Designing a minibinder against the mycofactocin biosynthesis peptidyl-dipeptidase MftE

Target, MftE from Mycobacteriaceae: MNSAYHRRVALRSELGNSTSSQLRDTSPTILIPVGSTEQHGPHLPLDTDTRIATAVARAVTADLDGSDHDQYLLAPAIAYGASGEHEGFAGTVSIGTAALTTVLVEYGRSWKPCARRVVFVNGHGGNLEAMRSAVRLLRTEGRDAAWCPCIAE

Starting binder: MSPLKISKKTRKLLKHIPKKYNEVVDEEFEKWEESVDPEDKEELKKILKRIKKRHKKAVKEFFKEEED

A model of the two together, with the target as the first chain:
């Protein structure tokens, strides 16, 4: 028998571990880490911003698991951000502010059937313009959408 | 454009997220310190201090904007 605890932890903790049937008739809060792939000097990994945003979002969902009426789910991270100022360094990948804005808007629009609220956990300062623009638009459309800083740089 | 308010539950979540930052960043840097030469550990500690300071400022500015 699969224990009810394991199923509830998977549903409450990680979006990617859920099935569509498990989310049907639920109203979860989705936390989405948004990072970057860019240089941070010789000692920090290229995905530093993504790691930090993901780790913070994961810790938050763990804190809230079982303590509230609402479900909290950690979404897979958006690991490529707007890193144009670092473009000359090996390993830096920027998708640009315009494309990132579109990704965030479409991400937020996708949740209207099953998510009660969407919160982007932003790990990268270069993403701020895209973050503000996307969240403003999503709120104008009537969605309970927000972002929160988790900036490493 | 008229700003739309977020729900009280979302506002509470936005206050909770920054509280986890310092603990999580400390844990990540401990892992990274294990992979660098001892002579570079002091540089990592300086980087950690700068990151925490920048984050604290960003959080303060974020909540000033949300109050307005």
């Amino acid at each position: 028998m699969n224990s009810a605890y394991h199923r509830r932890v998977a549903l409450r903790s990680e979006l990617g571990n859920s099935t569509s049937s498990q989310l049907r008739d639920t109203s979860p809060t989705i936390l989405i880490p948004v990072g970057s792939t860019e240089q941070h000097g010789p000692h920090l990994p290229l995905d530093t911003d993504t790691r930090i945003a993901t780790a913070v979002a994961r810790a938050v969902t763990a804190d809230l698991d079982g303590s509230d009426h609402d479900q909290y789910l950690l979404a897979p991270a958006i690991a490529y951000g707007a890193s144009g100022e670092h473009e000359g360094f090996a390993g830096t990948v920027s998708i640009g502010t315009a494309a990132l804005t579109t990704v965030l808007v479409e991400y937020g629009r996708s949740w209207k059937p099953c998510a009660r609220r969407v919160v982007f956990v932003n790990g990268h300062g270069g993403n701020l313009e895209a973050m503000r623009s996307a969240v403003r638009l999503l709120r104008t459309e009537g969605r309970d959408a927000a972002w929160c800083p988790c900036i490493a740089e | 454009m008229s700003p739309l308010k977020i729900s009280k539950k979302t506002r509470k979540l936005l206050k909770h997220i920054p509280k986890k930052y310092n603990e999580v960043v400390d844990e990540e840097f401990e892992k990274w310190e294990e992979s660098v030469d001892p002579e570079d550990k002091e540089e990592l500690k300086k980087i950690l201090k700068r990151i925490k300071k920048r984050h604290k400022k960003a959080v303060k500015e974020f909540f000033k904007e949300e109050e307005d």

All structures and binding effects described here were predicted by computation, and none was measured in a laboratory.

1. The replacement L13Y fell in the binder's first helix, where Leu13 lay against the target's Leu31, Tyr72 and Val119. The modelled interface deteriorated, and the starting binder remained the working design. Tyrosine kept those partners and reached target Val60 and Leu64, but binder Pro18 lost target Cys148. The larger ring may have nudged the helix out of place.

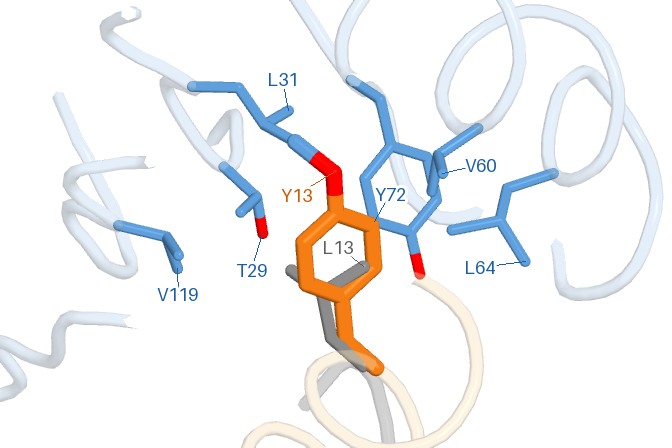
L13Y near target Leu31, Val60, Leu64, Tyr72 and Val119, with the old side chain gray, the new one orange and the target's residues blue. Throughout, dashed lines are the polar contacts of just the one model drawn; only those that persist from model to model count as bonds in the text.

2. W32F changed a first-helix tryptophan that rested on the target's Leu44, Thr48 and Ile52. The modelled interface improved, and this became the working design. Phenylalanine kept Leu44 and Thr48, left Ile52 and met Pro45 and Arg51. Binder Glu28 also gained target Ala55, and binder Val36 gained target His43. The smaller ring probably let this end of the helix settle more snugly.

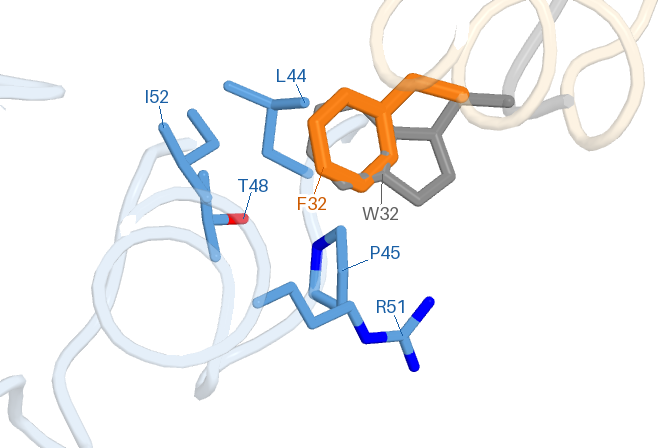
W32F with target Leu44, Pro45, Thr48, Arg51 and Ile52.

3. I17E, E28K and E43L were made together. Binder Ile17 had contacted target Val60 and Cys148, Glu28 had touched target Ala55, and Glu43 had hydrogen-bonded to target His43. The modelled interface deteriorated sharply, and the replacements were dropped. The binder could no longer be placed reliably. Burying a charge in the nonpolar site of Ile17 was a plausible cause, though it was not tested alone.

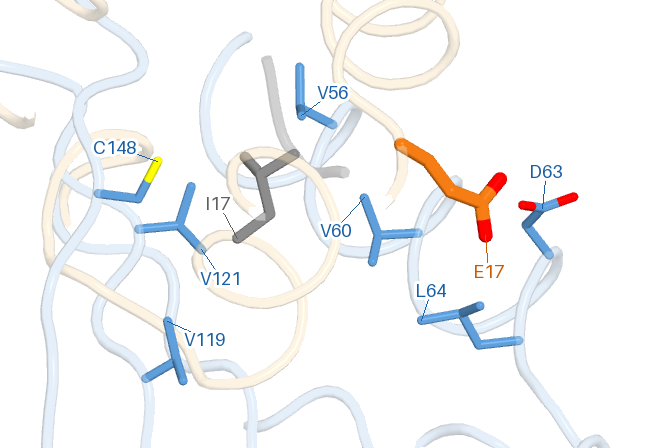
I17E, laid onto the earlier design's pose, among target Val60, Val119, Val121 and Cys148.

4. This design combined L4I, L13S and L48V. Leu4, in the binder's opening loop, lay on target Arg139 and Thr140; Leu13 sat against target Leu31, Tyr72 and Val119; and Leu48 grazed target Leu44. A large deterioration of the modelled interface followed, so none was kept. Ile4 made backbone hydrogen bonds with target Arg139, but Ser13 only brushed its surroundings, Val48 had no lasting partner, and binder Ile17 lost target Val60. A small polar serine may have left a hydrophobic hollow unfilled, although the other replacements could have contributed.

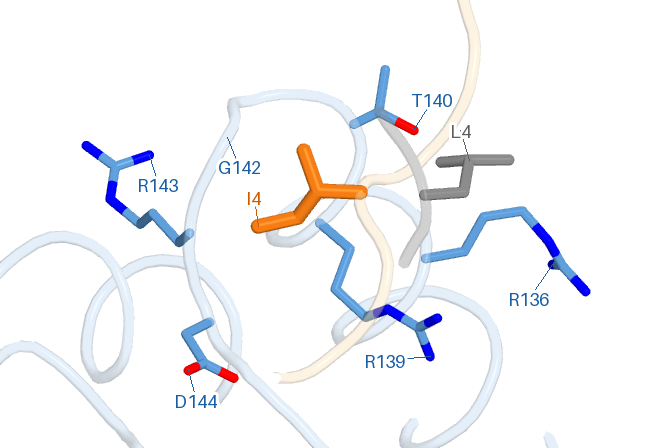
L4I beside target Arg139, Thr140, Gly142 and Arg143.

5. L4E put an acid in place of the loop leucine that touched the target's Arg139 and Thr140. The modelled interface was essentially unchanged, and Leu4 stayed. Glutamate formed no steady contact, even with arginine nearby, while binder Ile17 gained target Val121. The leucine's packing apparently contributed little.

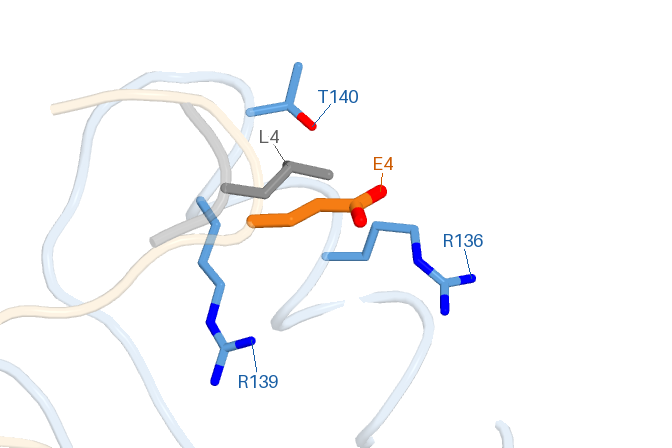
L4E near target Arg136, Arg139 and Thr140.

6. E65Q removed the charge from binder Glu65, which formed a salt bridge with target Arg132 from the end of the second helix. The modelled interface held level, and the working design kept its glutamate. Glutamine found no lasting partner. Salt bridges exposed to water often add little, which may have been the case here.

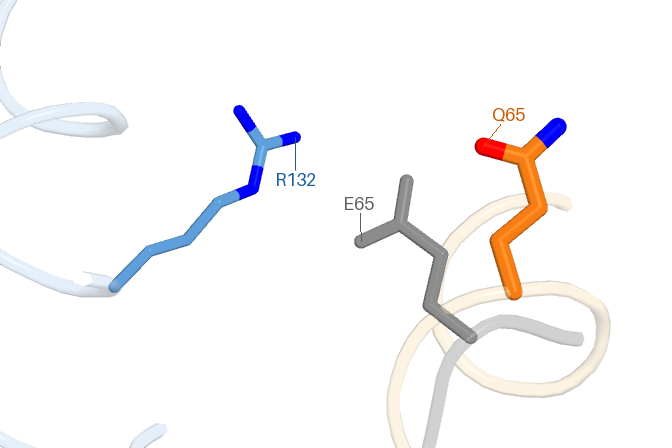
E65Q with target Arg132.

7. H16Y, P18M and I51A came as a set. Binder His16 had touched target Val60 and Leu64 and hydrogen-bonded to Asp63, Pro18 had rested on target Cys148, and Ile51 on target Ala152. The modelled interface improved, and all three entered the working design. Tyr16 kept Val60 and the Asp63 bond, Met18 spanned Cys148 and Pro149, and Ala51 still met Ala152. Binder Leu14, Ile17 and Phe29 gained target Val119, Val121 and Leu44 respectively, while binder Ser7 lost its bonds to target Asp144. Removing proline may have steadied the helix while adding nonpolar surface, but no replacement could be credited individually.

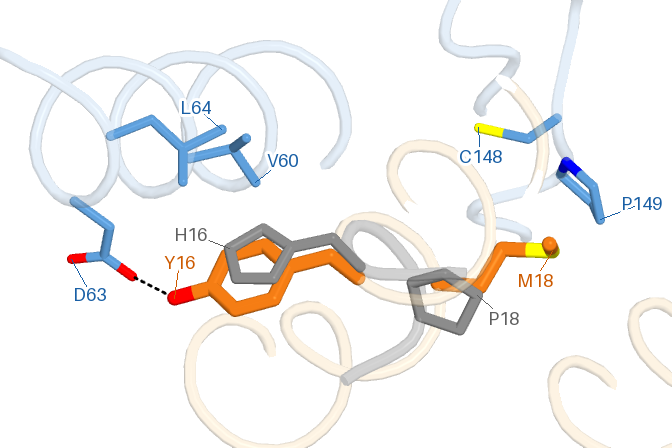
H16Y and P18M with target Val60, Asp63, Leu64, Cys148 and Pro149.

8. E28V shortened a first-helix glutamate that lay across the target's Ile52 and Ala55. The modelled interface neither improved nor deteriorated, and Glu28 was retained. Valine only skimmed those residues, and binder Val36 lost target His43. Its shorter reach perhaps cancelled any benefit of being more hydrophobic.

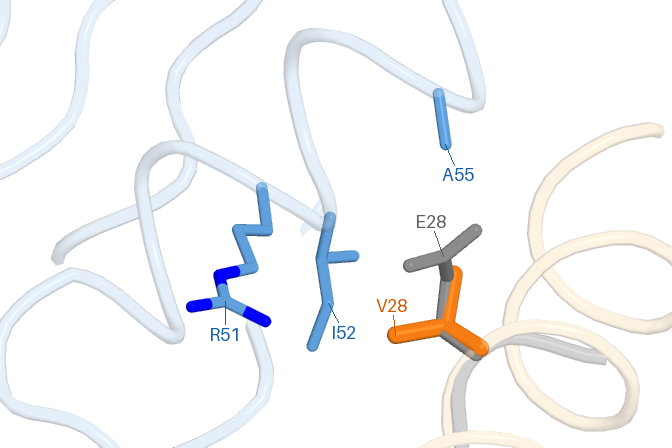
E28V near target Arg51, Ile52 and Ala55.

9. The next design carried I6L, Y16H and R54S. Binder Ile6 had grazed target Arg139 and Ala146, Tyr16 had touched target Val60 and hydrogen-bonded to Asp63, and Arg54 had leaned on target Glu153. Little changed in the modelled interface, so the working design stood. Leu6 was equally peripheral, His16 reproduced the tyrosine's contacts, and Ser54 bonded to the backbone of Glu153. This suggested that tyrosine at 16 was not essential to the gain in design 7.

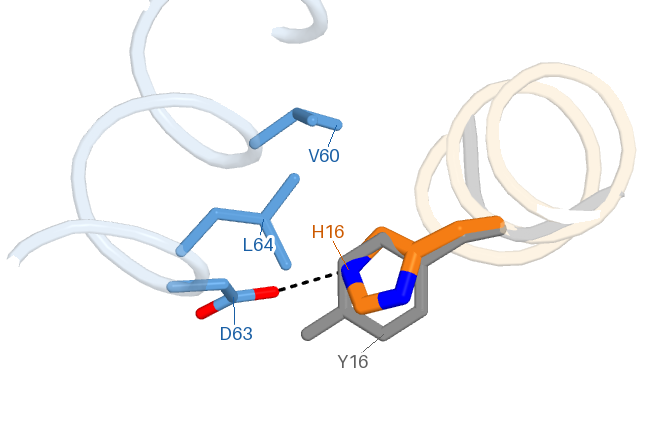
Y16H with target Val60, Asp63 and Leu64.

10. L14A, Y16M and E43D altered binder residues that contacted, in turn, the target's Val119, Ala146 and Cys148; its Val60 and Asp63; and its His43. The modelled interface came out about the same, and the set was not adopted. Ala14 and Asp43 hardly reached the target, and Met16 moved to target Leu64, giving up the Asp63 bond. Binder His55 and Phe62 also lost some packing. New contacts from binder Ile6 and Ser7 to target Arg139, Ala146 and Asp144 may have compensated.

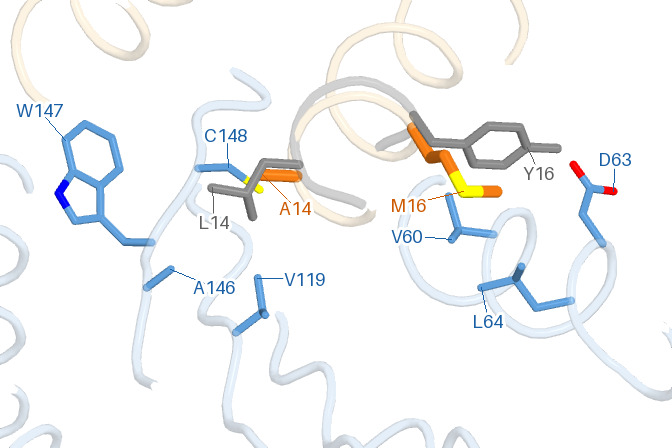
Y16M and L14A with target Val60, Asp63, Leu64, Val119, Ala146 and Cys148.

11. S35E replaced a serine at the end of the binder's first helix that had no regular contact with the target. The modelled interface showed no real change, and Ser35 stayed. Glutamate also made no steady contact, so the added charge presumably faced solvent.

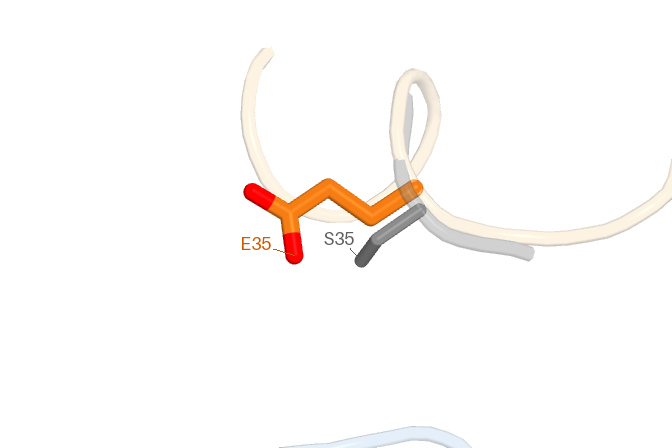
S35E, with no target residue close enough to be drawn.

12. E28W placed a large ring where binder Glu28 met the target's Ile52 and Ala55. Here the modelled interface deteriorated, and the replacement was discarded. Tryptophan lay on target Arg51 and Ile52, but binder Phe32 lost target Thr48 and Arg51, and binder Val36 lost target His43. Since the smaller valine had been tolerated, the likely problem was bulk that displaced Phe32 one helical turn away.

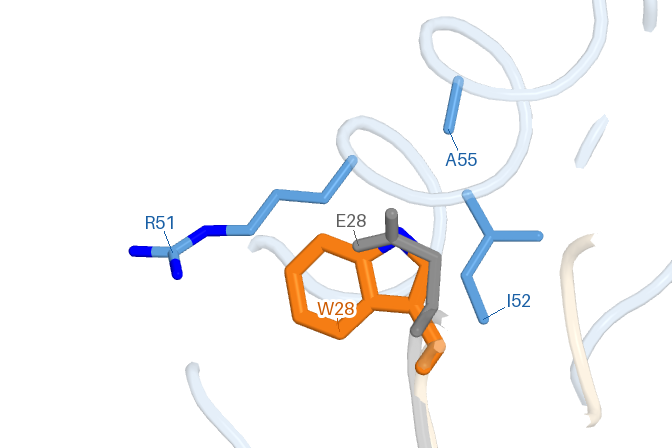
E28W against target Arg51, Ile52 and Ala55.

13. L14M, V25T and A51G were introduced together. Binder Leu14 had sat on target Val119, Ala146 and Cys148, Val25 had brushed target Ile52, and Ala51 had touched target Ala152. The modelled interface deteriorated, and the working design was left as it was. Met14 lost Val119, Thr25 and Gly51 made only glancing contact, and binder Tyr21 came away from target Ile52 and Val56. New hydrogen bonds to target Asp144 and His43 did not make up the difference. Glycine and threonine both favor helices less than the residues they replaced and may have loosened the binder, but the cause was not isolated.

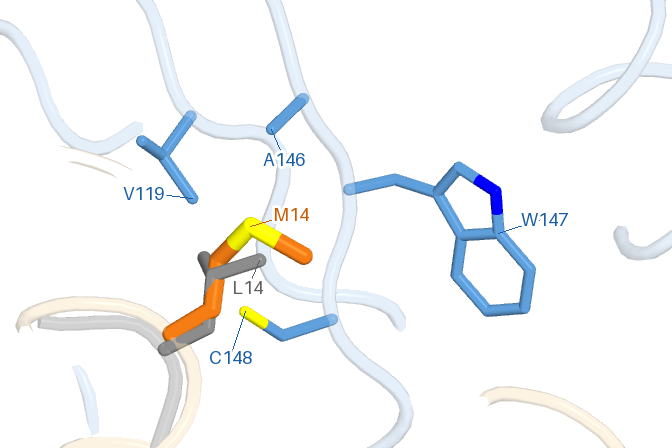
L14M with target Val119, Ala146, Trp147 and Cys148.

14. This design joined L4E, T10N and K20N. Binder Leu4 had contacted target Arg139, Thr10 had hydrogen-bonded to target Arg117, and Lys20 had lain over target Ala59 and Val60 with a salt bridge to Asp63. The modelled interface deteriorated greatly, and all three were set aside. Glu4 lost contact, Asn10 lost the Arg117 bond, and Asn20 kept Ala59 and a hydrogen bond to Asp63 but not Val60. Binder Leu14 also left target Val119 and Ala146. Because L4E alone had been neutral on an earlier working design, suspicion fell on the asparagines, which tend to suit helices poorly.

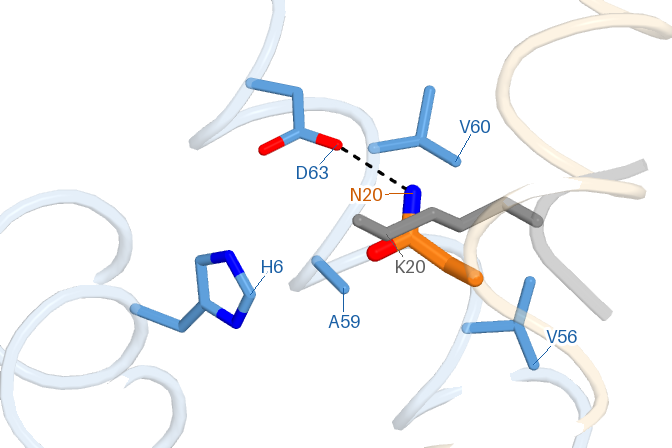
K20N near target Val56, Ala59, Val60 and Asp63.

15. D40N, R54Y and H55I all lay in the binder's second helix, where the old residues touched the target's His43, Glu153 and Cys150 respectively. The result was a deterioration of the modelled interface, and nothing was carried forward. Asn40 added a hydrogen bond to His43, Tyr54 shifted to target Ile151, and Ile55 covered target Pro149 and Cys150. These contacts did not explain the decline.

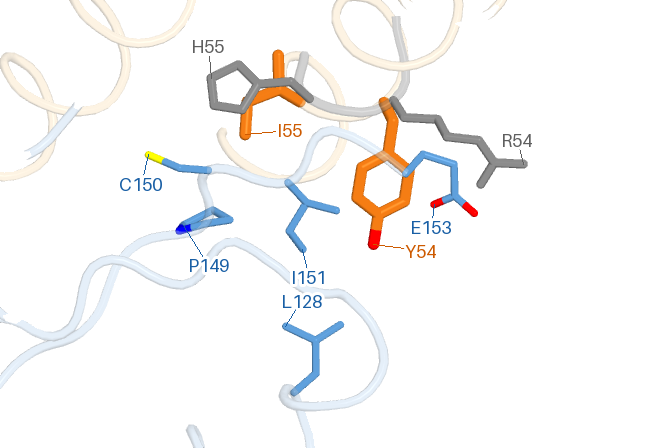
H55I and R54Y with target Pro149, Cys150, Ile151 and Glu153.

16. R50Q neutralized a second-helix arginine that had no persistent partner on the target. The modelled interface stayed much as before, and Arg50 was retained. Glutamine made no lasting contact either, though binder Ile6 gained target Arg139. Position 50 appeared to lie outside the binding face.

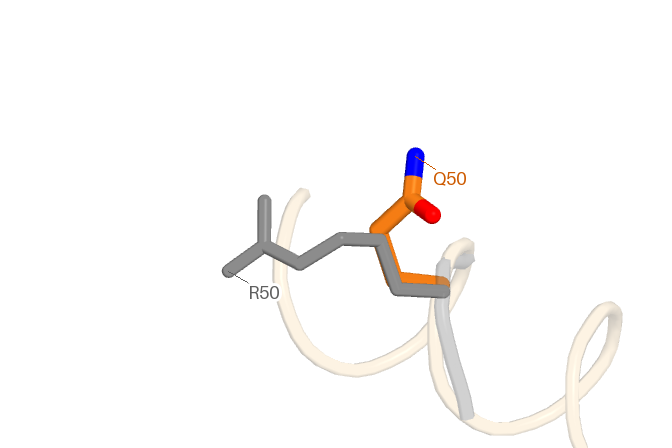
R50Q, which has no target residue near enough to show.

17. Y21F removed the hydroxyl from binder Tyr21, which nestled among the target's Ile52, Val56, Cys150 and Ile151 and hydrogen-bonded to the Ile151 backbone. The modelled interface was about level, so the tyrosine stayed. Phenylalanine kept the packing and added target Ala152, while binder Arg54 bonded to the backbone of target Glu153. The ring seemed to matter more than its hydroxyl.

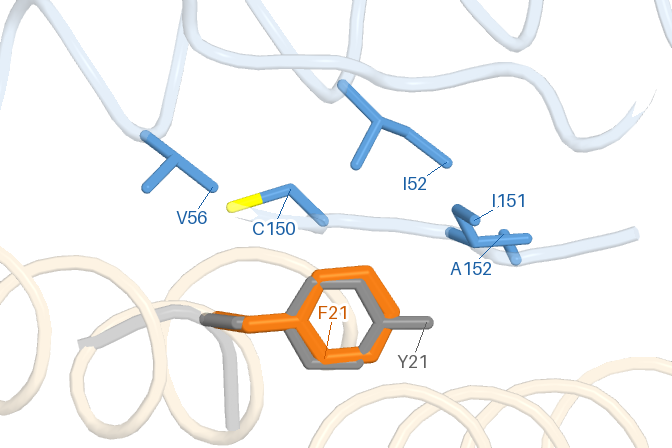
Y21F among target Ile52, Val56, Cys150, Ile151 and Ala152.

18. L13H, M18L and Y21V changed the first helix. Binder Leu13 had touched target Tyr72, Met18 had covered target Cys148 and Pro149, and Tyr21 had filled the site between target Ile52, Val56, Cys150 and Ile151. The modelled interface deteriorated steeply, and the set was rejected. His13 hydrogen-bonded to target Tyr72 and Arg117, and Leu18 kept the methionine's partners. Val21 lost Ile52 and Ile151, and binder Ile17 lost target Val121. Losing the ring at 21, adding polarity at 13, or both probably outweighed the new bonds.

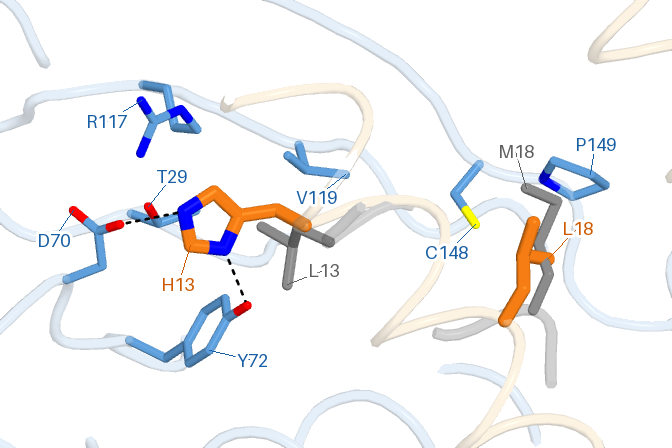
L13H and M18L with target Asp70, Tyr72, Arg117, Cys148 and Pro149.

The best design overall was design 7, which carried W32F, H16Y, P18M and I51A. Its modelled interface was confidently predicted and improved on the starting one.

Final binder: MSPLKISKKTRKLLKYIMKKYNEVVDEEFEKFEESVDPEDKEELKKILKRAKKRHKKAVKEFFKEEED

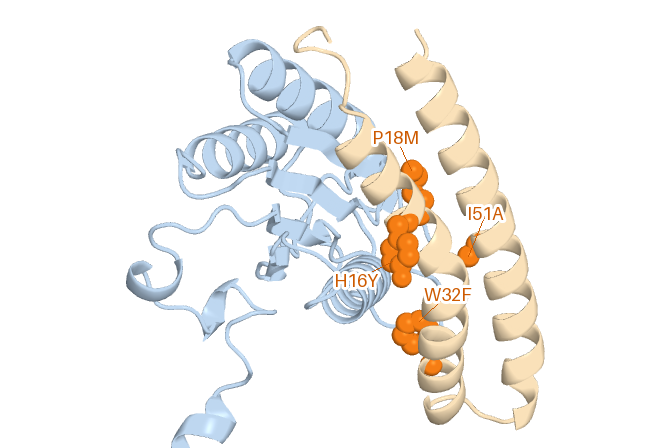
The whole final complex, with the target pale blue, the binder pale orange and the side chains that differ from the start as orange spheres.

The predictions favored a binder whose first helix laid well-fitted nonpolar side chains along MftE. Phenylalanine at 32, against target Leu44, Pro45, Thr48 and Arg51, was the only improvement traced to a single replacement. Leucine at 13, near target Tyr72, fared better than tyrosine. Designs that fared well also kept isoleucine at 17, against target Val60, Val121 and Cys148, and tyrosine or phenylalanine at 21, between target Val56 and Cys150. Methionine at 18 and alanine at 51 belonged to the best design without being tested separately.

Among the binder's polar residues, the predictions supported keeping Thr10 beside target Arg117 and Lys20 beside target Asp63, though they were only changed together. The second helix, running from target His43 to the stretch around Cys150, gained nothing from the combination D40N, R54Y and H55I. Binder positions 4, 16, 35, 50 and 65 tolerated change.

The predictions argued against excess bulk at 13, 28 and 32 and, less certainly, against polar residues at 13 or 17, a small side chain at 21, and glycine or asparagine within the helices. Additional hydrogen bonds did not rescue the modelled interface in designs where the central packing had loosened.